The target was a carbohydrate kinase PfkB domain-containing protein from Pseudomonadota, or possibly one domain of it. Its site consisted of a β-strand with an edge available for backbone hydrogen bonding and a largely hydrophobic surface between that strand and a neighbouring helix.

Target sequence: MRAFVLGNYMNANFLYVDRLPVAGESLAATRHFQEHGGKGLNLAVGLHRLGVTVDLLMAVGQDEAGKAVTRRLAEEGINTDWVLTLGPTSGYGVGFIAPDGRNFLAAHLGANALLNSDHVNQACKVFFAADWVVAQFEIRIR

Starting minibinder, 65 residues: MRVTIRIDFDGAEIIYEYDDDGDFQIILRKNKKEKKDDKELLKYFIKQFEEMIEALLNLLKKAKK

Backbone model:
């Protein structure tokens, strides 16, 4: 009925290339695809769309990605009180994707690395109200 | 390899899952129907959260090889 979700935000950027680059090489991408990612974020949105009351504790940066995802969540009707702005940069990832599906991926945790137990304590009222608490964190972008 | 651990603590069921790729999940389901302030459960959850975050950060350090 009510869930408290804790998880990462990742601004995921994918560059589609004709082949994976080698060291020192510069390539032009054929396509770019960007999305708001993170397994905890995706779980929170999914639960919300299924009619679960969701509170989301998630760190974003002071950057445009953090502002954009916060606006997007508010437009979805998800309570953003615990979407915290921590530091300058949101978590983000970059992937190069070749036509055969091979890829190079790199990620920077950004604000996610600043989320700690003090923030969980500050959200204690939400913890007490929840029927379910789910913490879901990853270091890999799919 | 995925590891799943189930624990009962203070009127809640807690499930931990983690794998070699650095995915960590804690699922806590409260068994009590009343929504009281359960400070012992919160302290327990915070301890587990701290351990999970520490494990994730250690995996990032080791990924540098």
């Amino acid at each position: 009925m009510r869930a408290f979700v804790l998880g990462n935000y990742m601004n995921a950027n994918f560059l589609y290339v004709d082949r994976l680059p080698v060291a020192g090489e510069s390539l032009a991408a054929t396509r770019h695809f960007q999305e708001h990612g993170g397994k905890g974020l995706n779980l929170a949105v999914g639960l919300h769309r299924l009619g679960v009351t969701v509170d989301l504790l998630m760190a974003v940066g002071q950057d445009e990605a953090g502002k954009a995802v916060t606006r997007r969540l508010a437009e979805e009707g998800i309570n953003t009180d615990w979407v915290l702005t921590l530091g300058p940069t949101s978590g983000y990832g970059v992937g190069f994707i070749a036509p055969d599906g091979r890829n190079f991926l790199a990620a920077h945790l950004g604000a996610n690395a600043l989320l700690n137990s003090d923030h969980v304590n500050q959200a204690c009222k939400v913890f007490f109200a929840a029927d379910w608490v789910v913490a879901q964190f990853e270091i890999r972008i799919r | 390899m995925r590891v799943t651990i189930r624990i009962d603590f203070d009127g809640a069921e807690i499930i931990y899952e983690y794998d070699d790729d650095g995915d960590f999940q804690i699922i806590l389901r409260k068994n009590k129907k009343e929504k009281k302030d359960d400070k012992e459960l919160l302290k327990y959850f915070i301890k587990q959260f701290e351990e999970m975050i520490e494990a994730l950060l250690n995996l990032l350090k080791k990924a540098k090889k």

All structures and effects described here came from computation, not from laboratory measurement. In the starting model, the binder's third strand paired with the target's strand, while its helix laid L42, F45, I46 and F49 on the adjoining surface. Every substitution was made in the binder. Each mutant was built from and compared with the reference, the best design up to that point.

The first mutant combined K35E, K36E, F45H and M52Q. Binder F45 had nestled among target L6, V120, F127 and V133, whereas K35 only grazed target F128 and the other two had no lasting contact. The set was predicted to be very harmful, and no reliable complex emerged. A polar imidazole probably suited the hydrophobic pocket poorly, although its effect was not isolated.

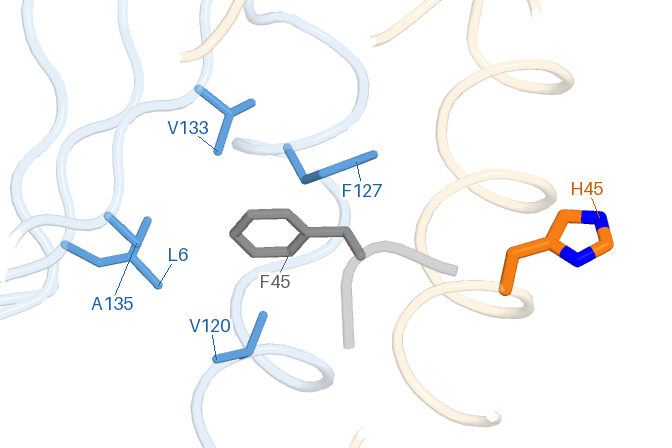
F45H, overlaid on the reference pose, is shown with target L6, V120, F127 and V133 (old side chain gray, new one orange, target residues blue). The close-ups each come from a single predicted structure, whose polar contacts are dashed; the text goes by what most predictions agree on, which may be fewer bonds.

L59Y altered a helix residue that had no steady partner on the target. It was predicted to be harmless, with no real gain, and was not kept. The tyrosine reached target I139, but this contact at the margin of the site apparently added little.

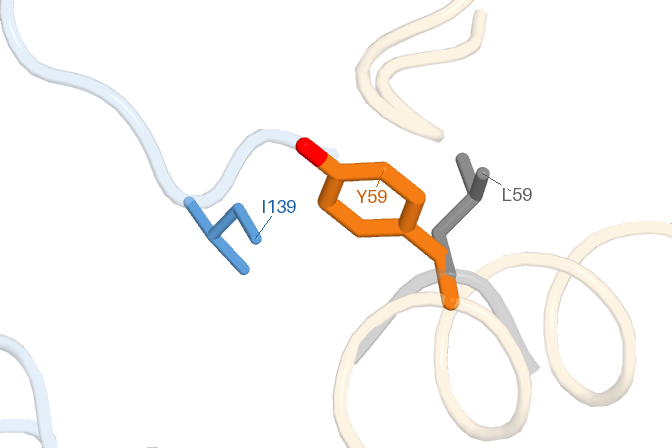
L59Y is shown beside target I139.

K39P replaced a lysine early in the binder's helix that had brushed target F128. The predicted effect was severely harmful. The proline still brushed F128, and binder K36 gained bonds to target A129 and D131, but binder K30, D37 and L41 lost their packing against target A130, F128 and F127, respectively. Proline restricts the backbone and may have reshaped the junction of loop and helix.

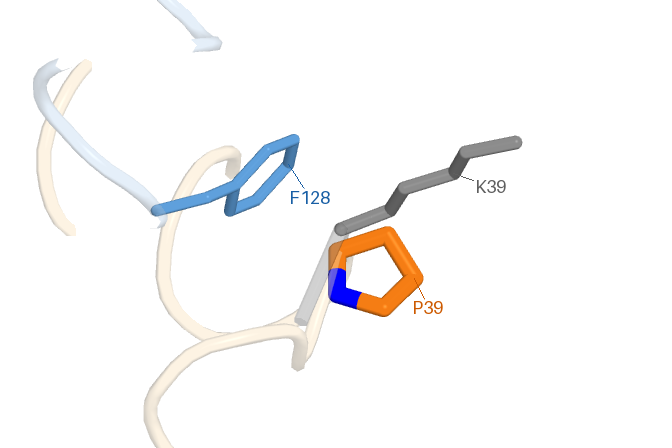
Binder K39P is shown with target F128.

D23E, K35P and K43E came next. Binder D23 had rested against target E138, K35 had grazed target F128, and K43 had no regular contact. Together they were predicted to be very harmful, leaving the binder without a dependable placement. A proline in the loop may have distorted the backbone, but the contacts did not identify a cause.

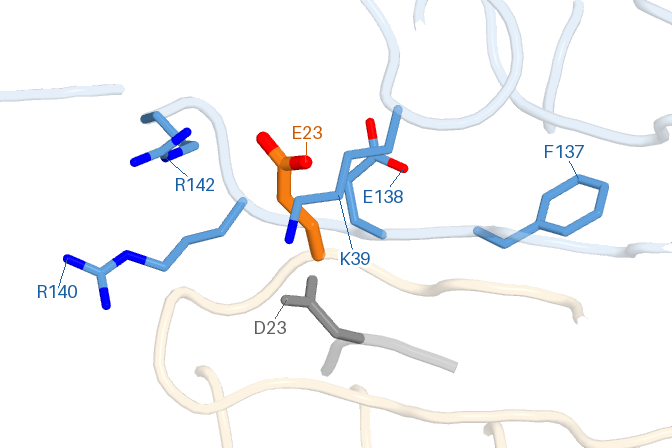
D23E is overlaid on the reference pose near target K39, E138 and R140.

Another mutant carried D37P, K39V, L41F and F45Y. Binder D37 and, more faintly, K39 had touched target F128, L41 had met target F127, and F45 had filled the pocket beside it. The prediction was strongly harmful, with no trustworthy binding mode. Larger side chains could have crowded target F127, or the proline could have bent the loop.

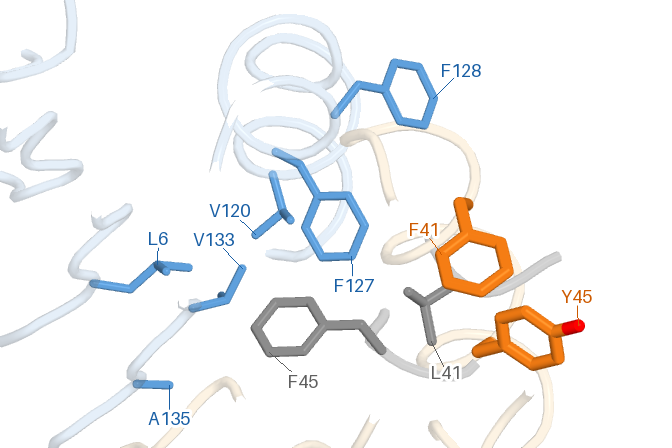
F45Y and L41F are overlaid on the reference pose with target L6, V120, F127 and V133.

K35D, F45M and I46A changed the loop lysine near target F128, the pocket phenylalanine, and an isoleucine that had covered target V120 and N121. This combination was predicted to be highly harmful, and the complex could not be modelled with confidence. Losing an aromatic ring and trimming its neighbour plausibly left the hydrophobic surface underfilled.

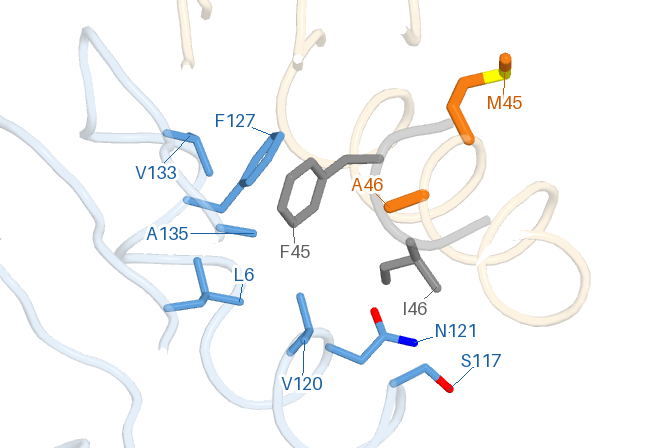
F45M and I46A are overlaid on the reference pose with target L6, V120, N121 and F127.

D21E lengthened a loop residue that had formed a salt bridge with target R140. It was predicted to be helpful, and this mutant became the reference. The glutamate kept the salt bridge and also lay against the arginine, suggesting that one extra methylene let the charged pair fit together better.

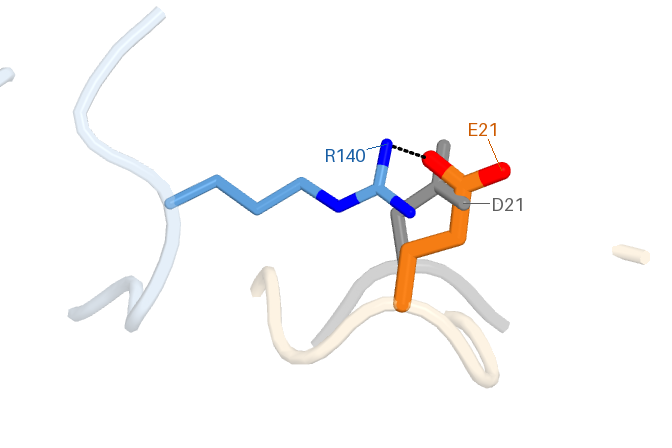
D21E is shown with target R140.

D23E, I27V, D38L and K39Q were then combined. In the new reference, binder D23 had a salt bridge to target K39 and a hydrogen bond to target Q136, I27 lay on target W132 and V134, and binder D38 and K39 skimmed target F128. The mutant was predicted to be very harmful and gave no credible complex. Disturbance at the start of the binder's helix was one possible cause, though the four effects could not be separated.

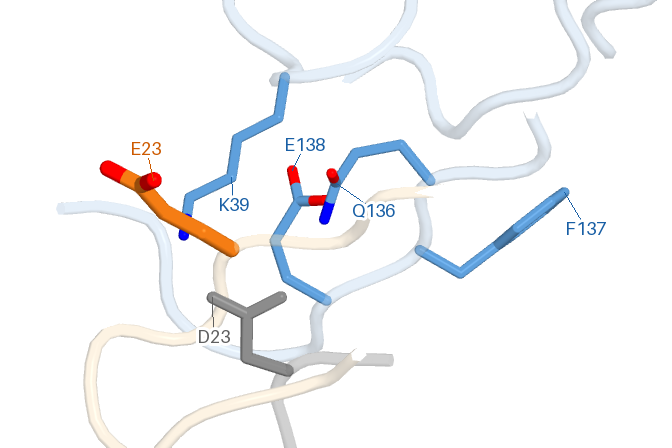
D23E is overlaid on the reference pose with target K39, Q136, F137 and E138.

I46L, made alone, changed the branching of the side chain over target V120 and N121. It was predicted to be harmless but no improvement, so the reference stood. Leucine kept both contacts and added target S117. Elsewhere some packing was gained, while that of binder E21 against target R140 was lost. The position seemed to accept either isomer.

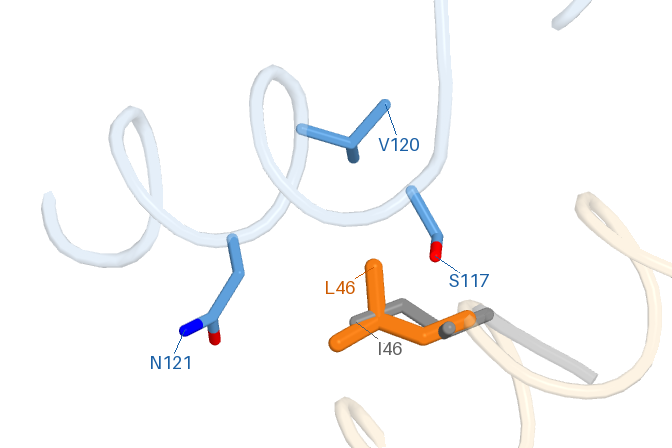
I46L is shown with target S117, V120 and N121.

The next mutant joined I46L to Q25E and L57D. Binder Q25 had leaned on target Q136, and L57 had lightly touched target L109. The result was predicted to be markedly harmful. E25 hydrogen-bonded to Q136 and L46 sat as before, but D57 made no stable contact, and binder I53 lost its hold on target F137. Since I46L alone had been tolerated, the new carboxylates were the likelier cause, perhaps by unsettling hydrophobic packing along the helix.

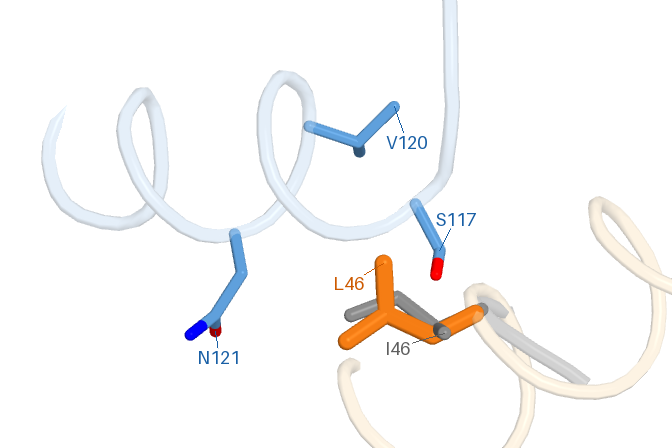
I46L, one of this mutant's substitutions, is shown with target S117, V120 and N121.

D8I changed a residue in the binder's first strand that had no persistent contact with the target. It was predicted to be harmful. The isoleucine made no such contact either, so the interface offered no explanation.

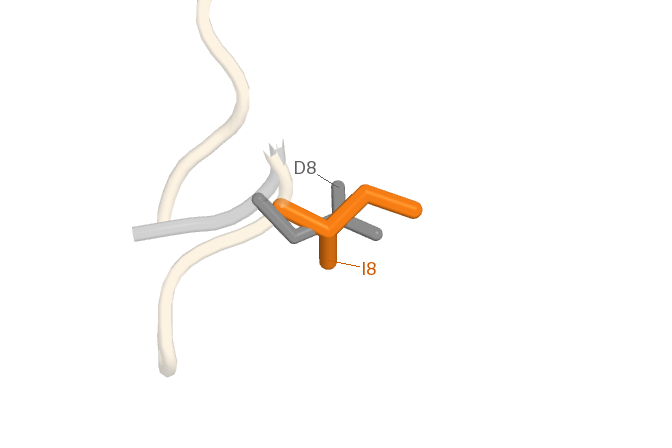
D8I is shown with no target residue near enough to draw.

V3T, I27V and E50D were made together. Binder V3 had no regular target partner, I27 had covered target W132 and V134, and E50 had both touched and hydrogen-bonded to target S117. The trio was predicted to be helpful and joined D21E in the reference. T3 stayed out of the interface, V27 kept both partners, and D50 kept the hydrogen bond, while binder L56 gained contact with target F137 and E138. Shorter side chains may have let the helix settle differently, but no single substitution could be credited.

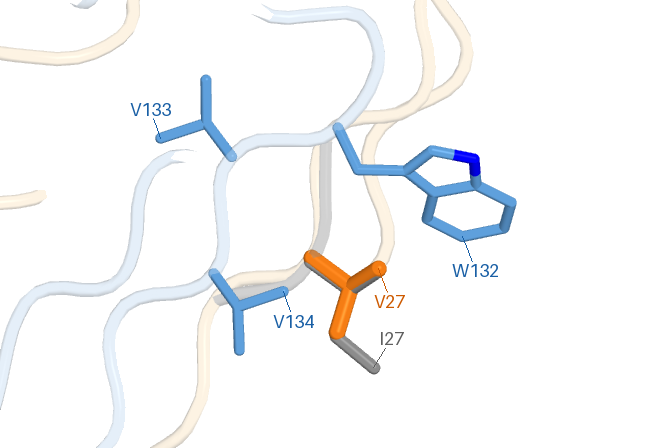
I27V is shown with target W132, V133 and V134.

Y18S, Q25E and I46L followed. Binder Y18, in the second strand, had no steady target contact, Q25 had hydrogen-bonded to target Q136, and I46 had met target S117, V120 and N121. This mutant was predicted to be harmful. The new residues kept those contacts, but despite some added packing elsewhere, binder D23 lost its salt bridge to target K39 and lay near the like charge of target E138. Extra negative charge on the pairing strand may have been unfavourable, or losing the tyrosine may have loosened the fold.

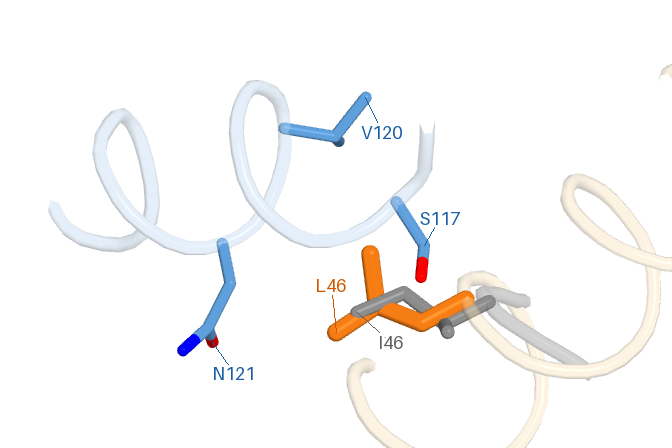
I46L is shown against target S117, V120 and N121.

D38L, K39L and I53D replaced two binder residues that had skimmed target F128 and one that had pressed against target F137. They were predicted to be very harmful, and no convincing arrangement of the two chains was found. A carboxylate facing an aromatic ring would be costly to desolvate, although the changes at the start of the helix could also have contributed.

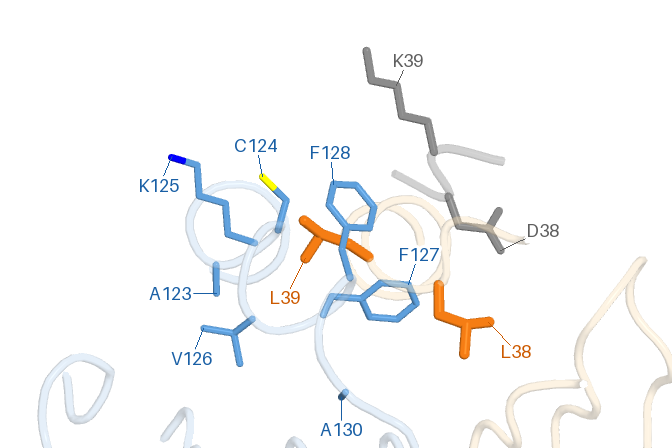
Binder K39L and D38L are overlaid on the reference pose near target C124, F127 and F128.

D23F, L28P and I46V involved both strand and helix. Binder D23 had paired with target K39, L28 had touched target F127 and shared a backbone hydrogen bond with target V133, and I46 had lain on the target helix. The predicted effect was severely harmful, with the binder's position left uncertain. Proline lacks an amide hydrogen and probably disrupted strand pairing, while phenylalanine could not have kept the salt bridge.

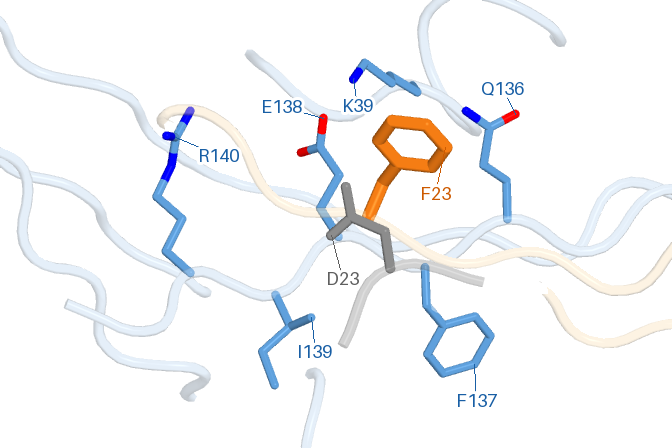
D23F is shown with target K39, Q136, E138 and R140.

K33S, I46L, I53L and L56M formed the next mutant. Binder K33 had no lasting contact, I46 had covered target S117, V120 and N121, I53 had met target F137, and L56 had spanned target F137 to I139. The set was predicted to be helpful, and all four entered the reference. S33 remained free, L46 and L53 kept their partners, and M56 lay on F137 and I139. Binder F49 also picked up target L6 and A135. Reshaping the helix face while keeping it hydrophobic seemed to improve the fit, though the individual contributions were unresolved.

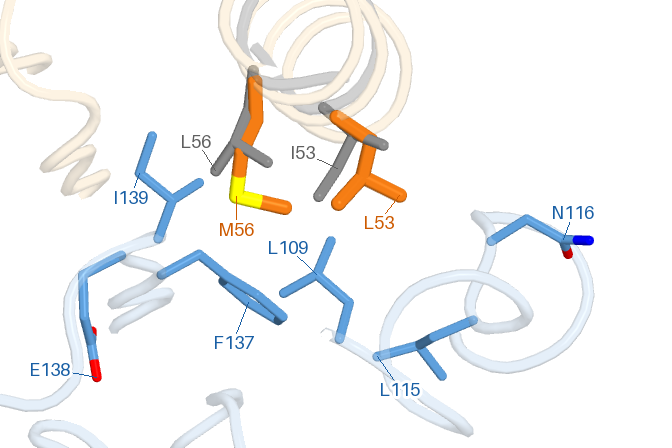
L56M and I53L are shown with target L109, F137 and I139.

F24W, I26D, D50Q and M56W were tried next. Binder F24 and I26 had made backbone hydrogen bonds to target F137 and A135, D50 had bonded to target S117, and M56 had rested on target F137 and I139. The combination was predicted to be highly harmful and yielded no reliable complex. Aspartate is a poor strand former and may have weakened the pairing, while two tryptophans may have been too bulky.

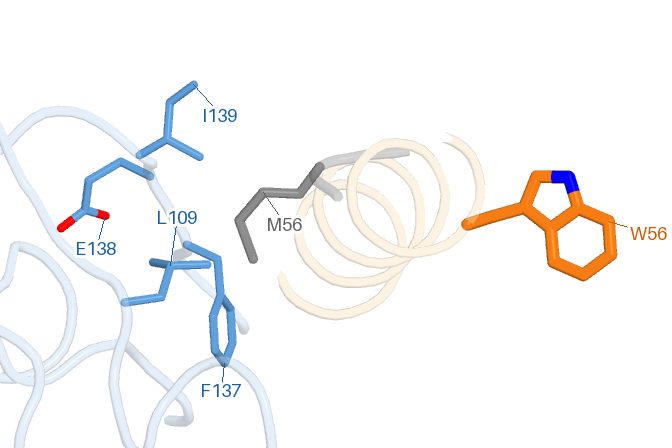
M56W is overlaid on the reference pose with target L109, F137 and I139.

D23E was then made alone. The aspartate had bonded to target K39 and Q136 while lying close to the negative charge of target E138. The substitution was predicted to be harmless, an essentially neutral change, and was not retained. Glutamate preserved both bonds and added packing against target K39 and E138. This suggested that the earlier mutants containing D23E had suffered mainly from their other substitutions.

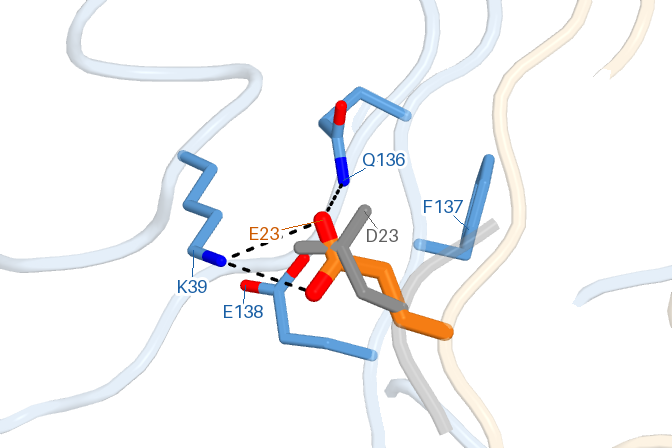
D23E is shown with target K39, Q136 and E138.

I26V, L42M and L46M exchanged one hydrophobic residue for another at each position. Binder I26 had paired with the backbone of target A135, L42 had touched target C124, F127 and F128, and L46 had covered target S117, V120 and N121. The mutant was predicted to be very harmful. All those contacts survived and M42 also reached V120 and N121, but binder L41 came away from target F127. Flexible methionines might have packed less firmly here, although the contacts hardly explained so large an effect.

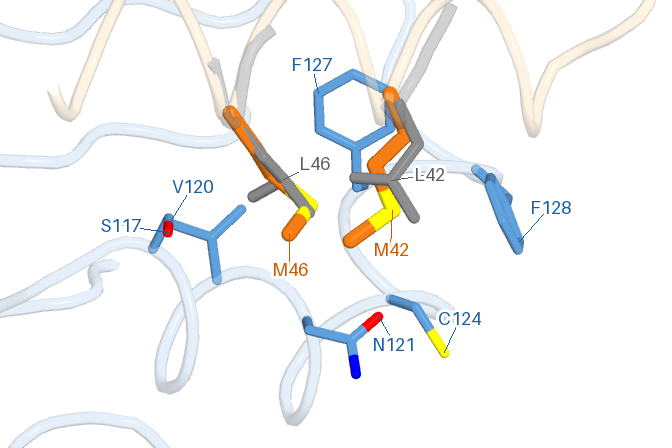
L42M and L46M are shown with target V120, N121, C124, F127 and F128.

The best design overall therefore carried V3T, D21E, I27V, K33S, I46L, E50D, I53L and L56M. It was predicted to be far better than the starting binder, and its interface was modelled with confidence.

Final sequence: MRTTIRIDFDGAEIIYEYDDEGDFQIVLRKNKSEKKDDKELLKYFLKQFDEMLEAMLNLLKKAKK

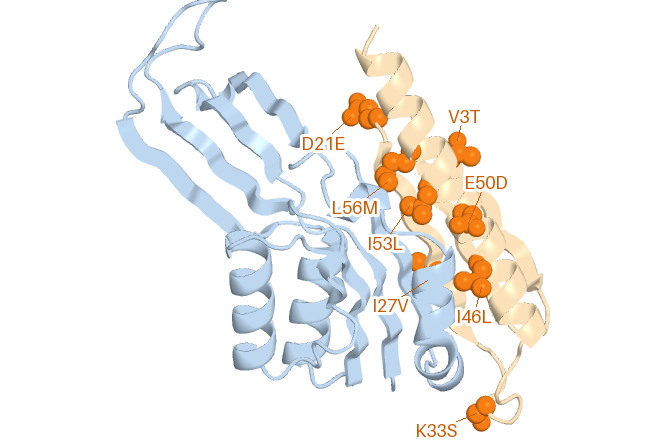
The whole final complex is shown with the target pale blue, the binder pale orange, and side chains that differ from the start as orange spheres.

The predictions favoured a binder that extended the target's sheet, with the backbones of binder G22, F24, I26, L28 and K30 bonded to target I139, F137, A135, V133 and D131. Beside this strand they favoured a hydrophobic helix face. Phenylalanines at binder positions 45 and 49 covered the surface around target L6 and V120, leucines at 41 and 42 met target F127, and either leucine or isoleucine served at 46. Medium-sized nonpolar residues at 53, 56 and 60 covered target F137, I139 and L109. Acidic side chains suited places with a specific partner: glutamate at 21 for target R140, either acid at 23 for target K39, and aspartate at 50 for target S117.

The predictions disfavoured proline at binder position 39 and isoleucine in place of D8. On the weaker evidence of combined substitutions, they also argued against proline in the pairing strand or the following loop, replacing F45, placing methionines at both 42 and 46, and introducing acids at 25, 26, 53 or 57. An added contact was not in itself enough to improve predicted binding, and every favoured mutant preserved both the strand pairing and the hydrophobic face.